Antibody variants against a Leptospira dehydratase

The target is 4a-hydroxytetrahydrobiopterin dehydratase from Leptospira interrogans. The site is a helical surface rich in charged side chains, and the binder is an antibody Fv. Every structure and binding outcome here comes from a computational model, and none has been measured in the laboratory.

Target sequence: MSDLNNADLELFKQKGWEIKFRTEIPLLSKTFLFPTYLSGLEFVNSLAHIAERLDHHPDLFLSYRKVTVEIFTHSKNTITDLDLRFAEETETIIRQG

Starting Fv: VH: QVQLQESGPGLVKPSETLSLTCTVSGFSVKNYFLHWVRQAPGKGLEWLGVIFSSGRTRYNTPFTSRLTISVDTSKNQFSLKLSSVTAADTAVYYCARGPGLYFDHWGQGTLVTVSS VL: EIVLTQSPDFQSVTPKEKVTITCRASQSVADLLHWYQQKPDQSPKLLIKHDSELESGIPSRFSGSGSGTDFTLTINSLEAEDAATYYCQQDKSYPLTFGQGTKLEIK

The two are predicted to dock like this:
């Protein structure tokens, strides 16, 4: 939060991300829909590679034909620019197909 | 297939605004990170900034007060405005794209000279 | 700001030899280090992304290795067309930065 402004967060809200709270800690969340269970798994695998590369890991929930992405910065107990970078790279994966 | 092409005036007067447009084909500007990078004559590469698919921007520190990167999705273009230019801003300007913060495709570059 | 220092600044090389170029980061960039080739009067071209991933269409004589702060671009069996300036680039931290470049010329 200290490196972010509300305008940046509003851009993500407009793209369907929401701010949720888990035990009073804010996190960025979005659910993505897929035509098959396996395409959702493929998405999870792509996100896992990004997470390892950035050393920044979301919680990923694979359900039937959907994946929910939740991310925040554990060391700061809030949403930071690194969470926004992860969300931006997530959107790039989806749009590239 | 994937192509990026810079366009704009090659000569800009000191204290005025440098304005460039990158026209792309083979991809949609809304699906990639879009960057501007410059290279002063005989010098190395300098990253200027990025506009994300979200519309959010990040600029290199010396340029935060002078640089604006924007996107026009209806024209499949993105642009650079750099205000208050000096001779130090003379460079070849490249537009580039990436699936992230590295540059998998570049425009051919356009030389912009800042001179009276 | 992460400073990338390349070595050497300039190297005169013989065809068919193995060439190594190094890039040292002032702090760890993990594997978020990329390599570009720029031939005279041309735009840069991506060679290697994420330290060691060869970009599609790039000859296999190019390879990258290293991690953290010390990275190497290797050209195995140099060809005349490889005469160019080479840059490393990191995206671990903003601002994105490039090394100062390494110019390779053919003897």
């Amino acid at each position: 939060m200290s490196d972010l402004n509300n305008a940046d967060l509003e851009l993500f809200k407009q793209k369907g991300w929401e701010i949720k709270f888990r035990t009073e800690i804010p996190l960025l969340s979005k659910t993505f829909l897929f035509p098959t269970y396996l395409s959702g798994l493929e998405f999870v695998n792509s996100l896992a590679h990004i997470a390892e590369r950035l050393d920044h890991h979301p919680d990923l929930f694979l359900s039937y034909r959907k994946v929910t992405v939740e991310i925040f910065t554990h060391s700061k107990n809030t949403i930071t620019d690194l969470d926004l970078r992860f969300a931006e790279e997530t959107e790039t994966i989806i749009r590239q197909g | 297939q994937v192509q990026l092409q810079e366009s704009g005036p090659g000569l800009v007067k000191p204290s005025e605004t440098l304005s460039l447009t990158c026209t792309v084909s083979g991809f949609s500007v809304k699906n990639y990170f879009l960057h501007w990078v410059r290279q002063a004559p005989g010098k190395g590469l300098e990253w200027l900034g990025v506009i994300f698919s979200s519309g959010r921007t990040r600029y290199n520190t010396p340029f935060t007060s002078r640089l604006t990167i924007s996107v026009d999705t209806s024209k499949n273009q993105f642009s650079l405005k750099l205000s208050s230019v000096t001779a130090a801003d003379t460079a070849v300007y490249y537009c580039a794209r990436g699936p992230g913060l590295y540059f998998d495709h570049w425009g051919q570059g356009t030389l912009v000279t800042v001179s009276s | 700001e992460i400073v990338l220092t390349q070595s050497p600044d300039f190297q005169s090389v013989t065809p068919k030899e193995k060439v190594t170029i190094t890039c040292r980061a002032s702090q760890s960039v993990a594997d978020l280090l990329h390599w570009y080739q720029q031939k005279p009067d041309q735009s840069p071209k991506l060679l290697i992304k994420h330290d060691s991933e060869l970009e599609s269409g790039i000859p296999s004589r190019f390879s990258g290795s290293g991690s953290g702060t010390d990275f190497t671009l290797t050209i195995n069996s140099l060809e005349a067309e490889d005469a160019a300036t080479y840059y490393c680039q990191q995206d671990k931290s903003y601002p994105l930065t490039f090394g100062q470049g390494t110019k390779l010329e053919i003897k």

HC and LC mark the binder's heavy and light chains, and residues without a chain label belong to the target. Numbering runs sequentially along each chain and follows no antibody scheme. At the start, the HC loops meet target residues from D81 to Q96, along with D8, while the LC meets R53 and R85. Each variant is built on and compared with the incumbent, the best design so far.

What does HC F52V do? Predicted affinity falls sharply. The CDR-H2 phenylalanine rests against target E88, and with valine the model cannot place the antibody reliably. A short, branched side chain probably cannot cover the glutamate's carbon stem as the ring does. The starting design remains the incumbent.

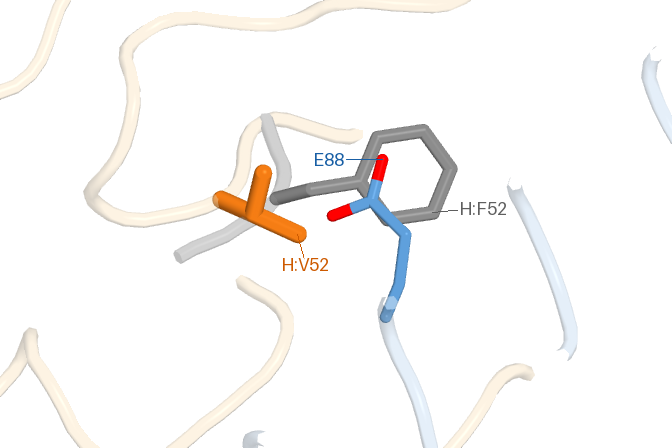
HC F52V is laid onto the earlier pose beside target E88, with the old side chain gray, the new one orange and the target blue. Here and below, any dashes link polar atoms that lie close in one sampled model; the text counts only contacts that most of the models share.

How does HC S53L fare? It ranks better and becomes the incumbent. Serine only grazes target K15, E88 and E91, whereas leucine settles against E91, T92 and R95. Target T92 also gains contact with HC F33 and a backbone hydrogen bond with HC P99. Leucine seems to fill a gap along the nonpolar parts of these polar residues.

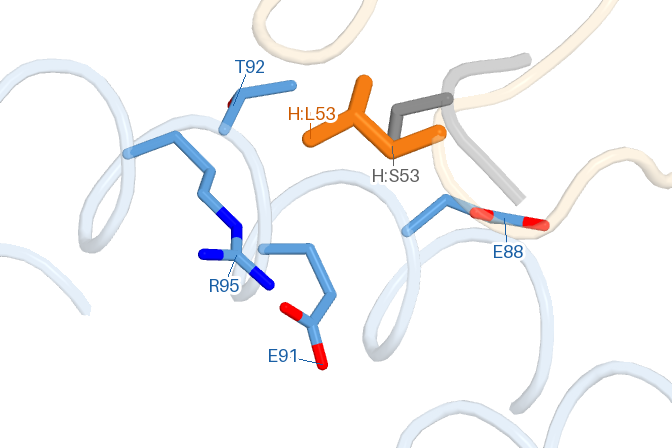
HC S53L is shown with target E88, E91, T92 and R95.

What follows from LC D91Y? Computed binding goes down steeply, so the aspartate stays. From CDR-L3 it holds target R85 through a salt bridge and a backbone hydrogen bond, while the tyrosine variant has no dependable pose. Lost charge, added bulk or both could be responsible.

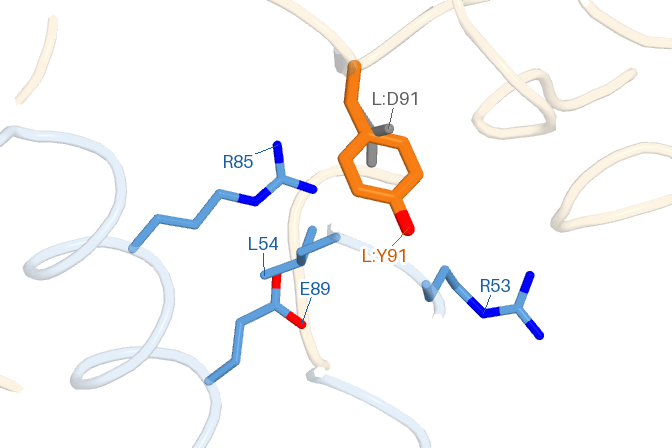
LC D91Y is overlaid on the earlier pose near target R53, L54, R85 and E89.

Does HC Y32S change the ranking? It ranks worse and is dropped. The CDR-H1 tyrosine leans on target Q96, which serine scarcely reaches. HC F33 and HC L53 also lose their packing against T92, suggesting that the edit loosens the neighboring interface.

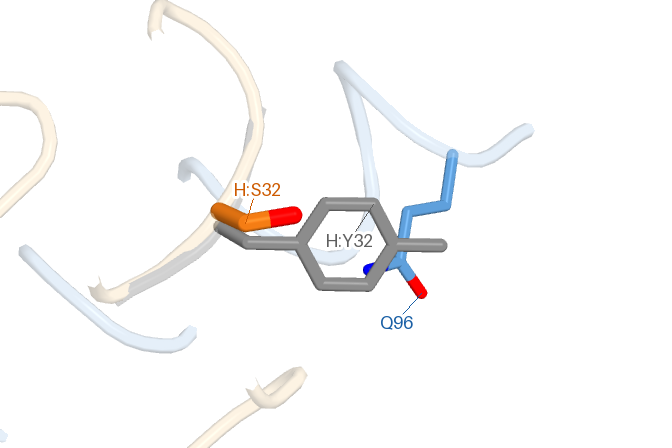
HC Y32S is shown beside target Q96.

What happens with HC L53W? It underperforms heavily in silico, and leucine is kept. Leucine's fit against target E91, T92 and R95 gives way to an uncertain complex. The space that accommodates leucine is probably too tight for a rigid indole.

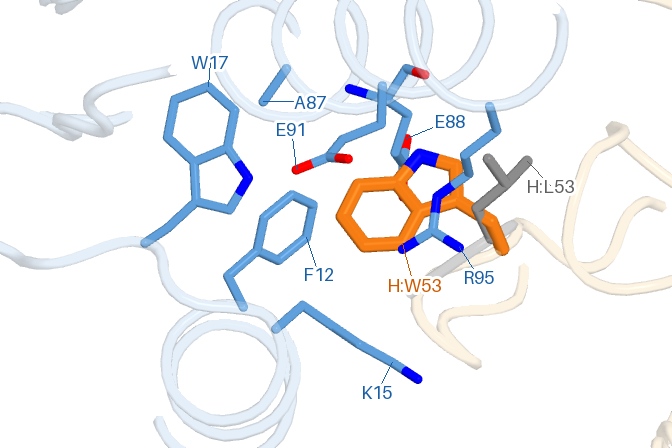
HC L53W appears among target F12, K15, W17, A87, E88, E91 and R95.

How does HC R58G compare? The edit is computed to be strongly unfavorable and is set aside. The CDR-H2 arginine forms a salt bridge with target D81, and with glycine no convincing pose emerges. Glycine removes the charge and frees the backbone, and either effect may matter.

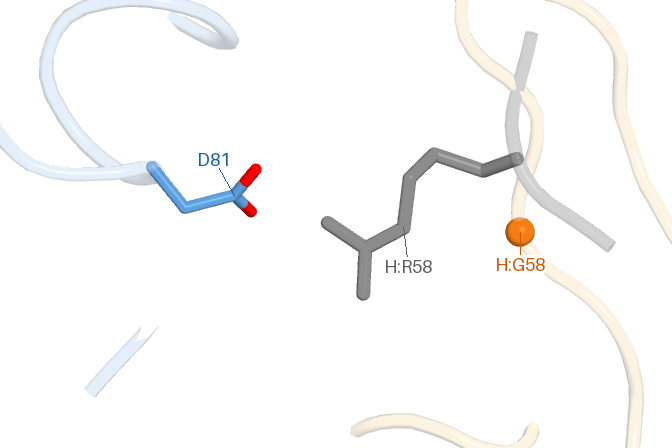
HC R58G is shown with target D81.

What about HC Y32Q? Predicted affinity is essentially level, and the incumbent keeps its tyrosine. Glutamine gives up the contact with target Q96 and finds no lasting replacement. Losing that contact therefore seems insufficient to explain the serine result, and a longer side chain may help support the surrounding loops.

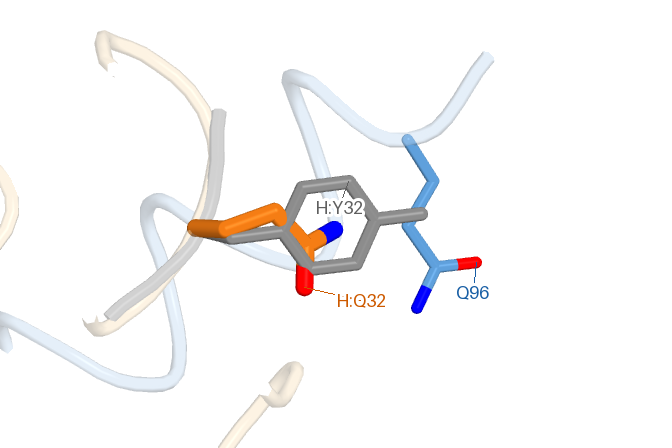
HC Y32Q is shown beside target Q96.

Where does HC S54T rank? It outperforms the incumbent in silico and replaces it. Serine hydrogen-bonds to target E88 through both side chain and backbone. Threonine loses the backbone bond but keeps the other, and it nestles against F12, K15 and E88. Its extra methyl group plausibly adds nonpolar contact while the hydroxyl still serves the glutamate.

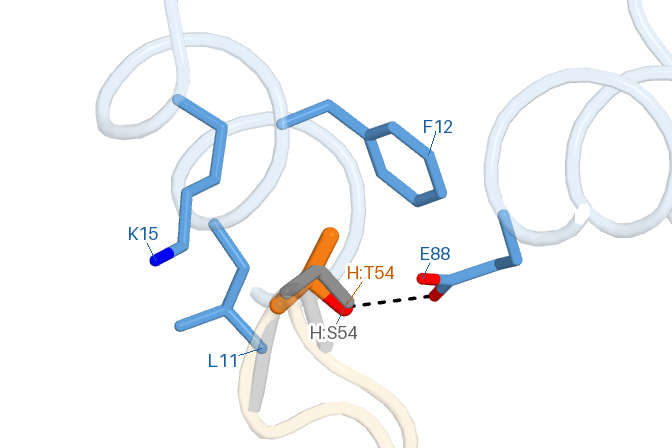
HC S54T appears with target L11, F12, K15 and E88.

What is the effect of LC K92E? The variant ranks far worse and is discarded. The CDR-L3 lysine only brushes target L54 and R85, yet glutamate leaves the binding pose unresolved. Such faint contacts do not explain the loss, though reversing a charge next to LC D91 might disturb its pairing with R85.

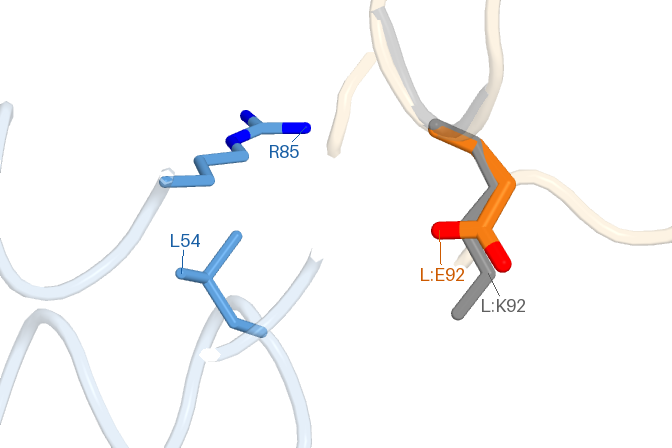
LC K92E is laid onto the earlier pose near target L54 and R85.

Does HC P99A make a difference? Computed binding holds about steady, and proline stays. The backbone hydrogen bond from this CDR-H3 position to target T92 disappears, leaving alanine in slight contact with T92 and Q96. HC N31 gains a backbone hydrogen bond to Q96, which may compensate.

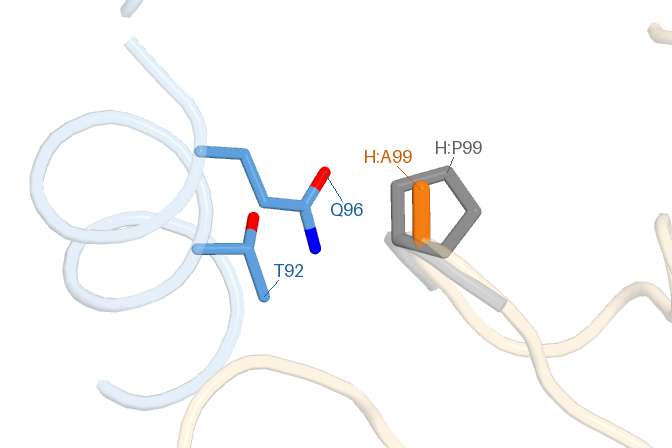
HC P99A is shown with target T92 and Q96.

What comes of HC K30D? Predicted affinity rises, and the edit is carried forward. Both lysine and aspartate make only glancing contact with target R95 from CDR-H1, and HC T54 loses its packing against K15, so the contacts do not account for the gain. One possibility is that a negative charge suits the surroundings of R95 better than a positive one.

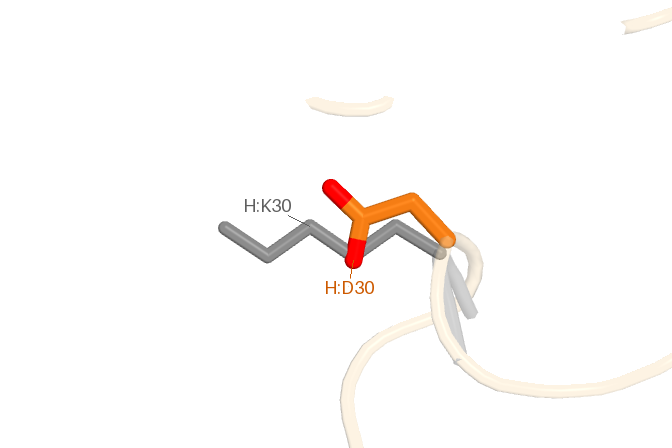
HC K30D is shown with no target residue close enough to draw.

How does HC L53P turn out? Computed binding goes down, so leucine remains. Where leucine lies snugly on the target helix, proline merely skims K15, E88, E91 and T92. Its ring has less reach and also constrains the backbone. Taken with serine and tryptophan, this suggests a preference for a medium-sized nonpolar side chain that extends outward.

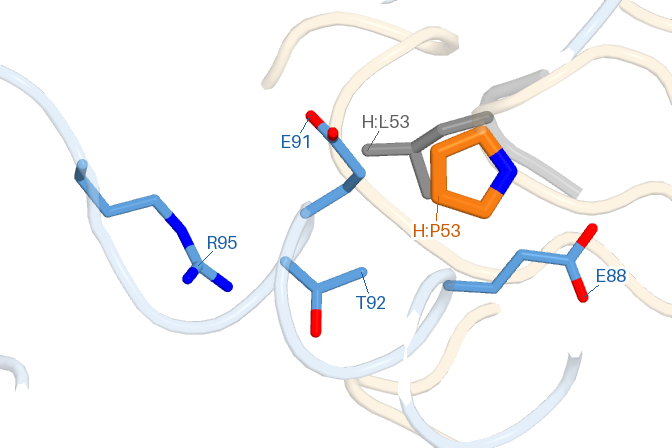
HC L53P appears with target E88, E91, T92 and R95.

What does HC G100S + LC D51A do? The pair is computed to be favorable, and both edits enter the incumbent. In CDR-H3, glycine has no persistent target contact, while serine hydrogen-bonds to E89. HC D30 also gains a backbone hydrogen bond to R95. The CDR-L2 position makes no stable target contact before or after. The bond to E89 is a plausible contributor, but neither edit is tested alone, so the credit cannot be divided.

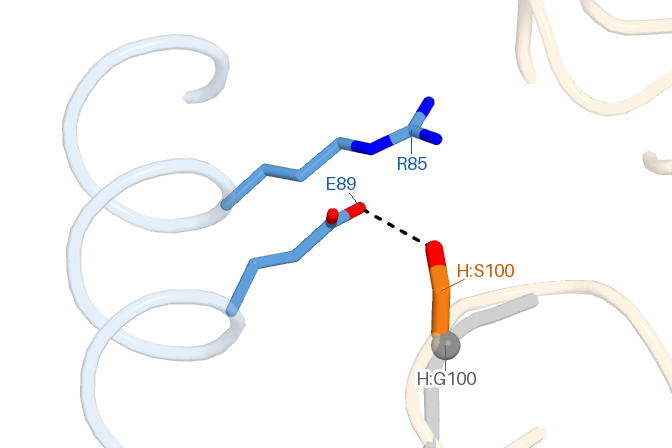
HC G100S is shown with target R85 and E89.

And HC R58N + LC L32D? Predicted affinity falls a long way, no trustworthy pose remains, and neither edit is kept. Asparagine cannot reproduce the salt bridge from HC R58 to target D81. In CDR-L1, aspartate replaces a leucine that lies against target R53, an arginine already paired with LC D31 and LC E53. The missing bridge, lost packing or crowded negative charge could each contribute.

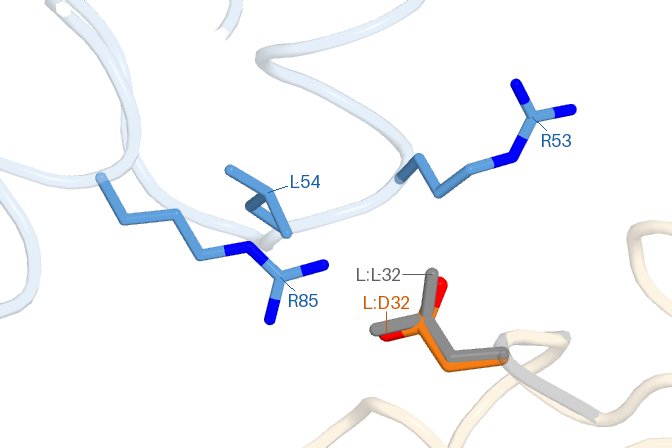
LC L32D is overlaid on the earlier pose near target R53, L54 and R85.

Where does HC P99V land? It ranks about the same, leaving the incumbent in place. Valine preserves the backbone hydrogen bond to target T92 and adds contact with Q96, which also gains a hydrogen bond from HC Y32. These additions bring no clear benefit, so the position appears tolerant of small nonpolar residues.

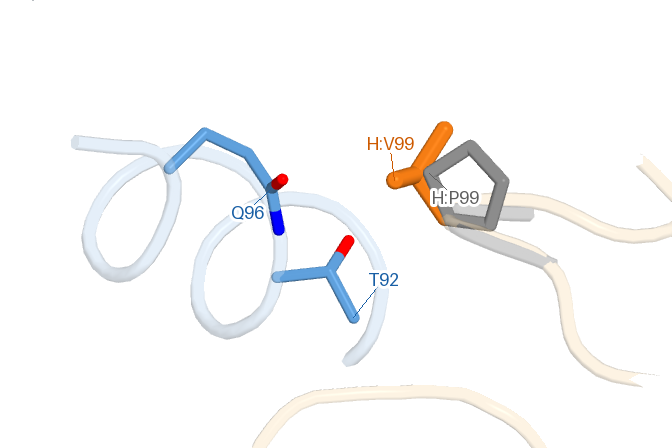
HC P99V is shown with target T92 and Q96.

The best design overall carries HC K30D + HC S53L + HC S54T + HC G100S + LC D51A. It ranks far better than the start, and its interface is predicted with confidence.

Final Fv: VH: QVQLQESGPGLVKPSETLSLTCTVSGFSVDNYFLHWVRQAPGKGLEWLGVIFLTGRTRYNTPFTSRLTISVDTSKNQFSLKLSSVTAADTAVYYCARGPSLYFDHWGQGTLVTVSS VL: EIVLTQSPDFQSVTPKEKVTITCRASQSVADLLHWYQQKPDQSPKLLIKHASELESGIPSRFSGSGSGTDFTLTINSLEAEDAATYYCQQDKSYPLTFGQGTKLEIK

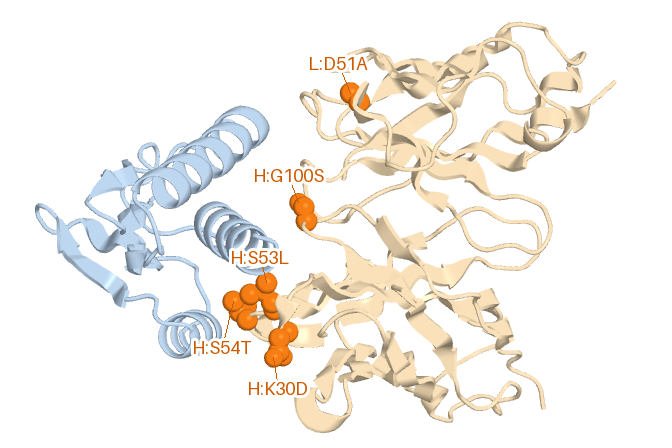
The whole final complex is shown with the target pale blue, the binder pale orange and the side chains that differ from the start as orange spheres.

The predictions favor a binder that combines close packing along the target's E88 to R95 stretch with well-matched charges around it. For packing, they favor an aromatic ring at HC 52, leucine's size and shape at HC 53, and threonine's methyl and hydroxyl at HC 54, with HC F33 alongside. For charge, they favor arginine at HC 58 facing D81 and aspartate at LC 91 facing R85. HC R56 bridges to D81 and E88, and LC D31 and LC E53 bridge to R53, although no variant tests them.

Around this core, the predictions prefer aspartate to lysine at HC 30, and they favor serine at HC 100 together with alanine at LC 51. HC 32 accepts tyrosine or glutamine, and HC 99 accepts proline, alanine or valine. They argue against valine at HC 52, serine at HC 32, tryptophan or proline at HC 53, charge reversal at LC 92, and giving up the salt bridges at HC 58 or LC 91.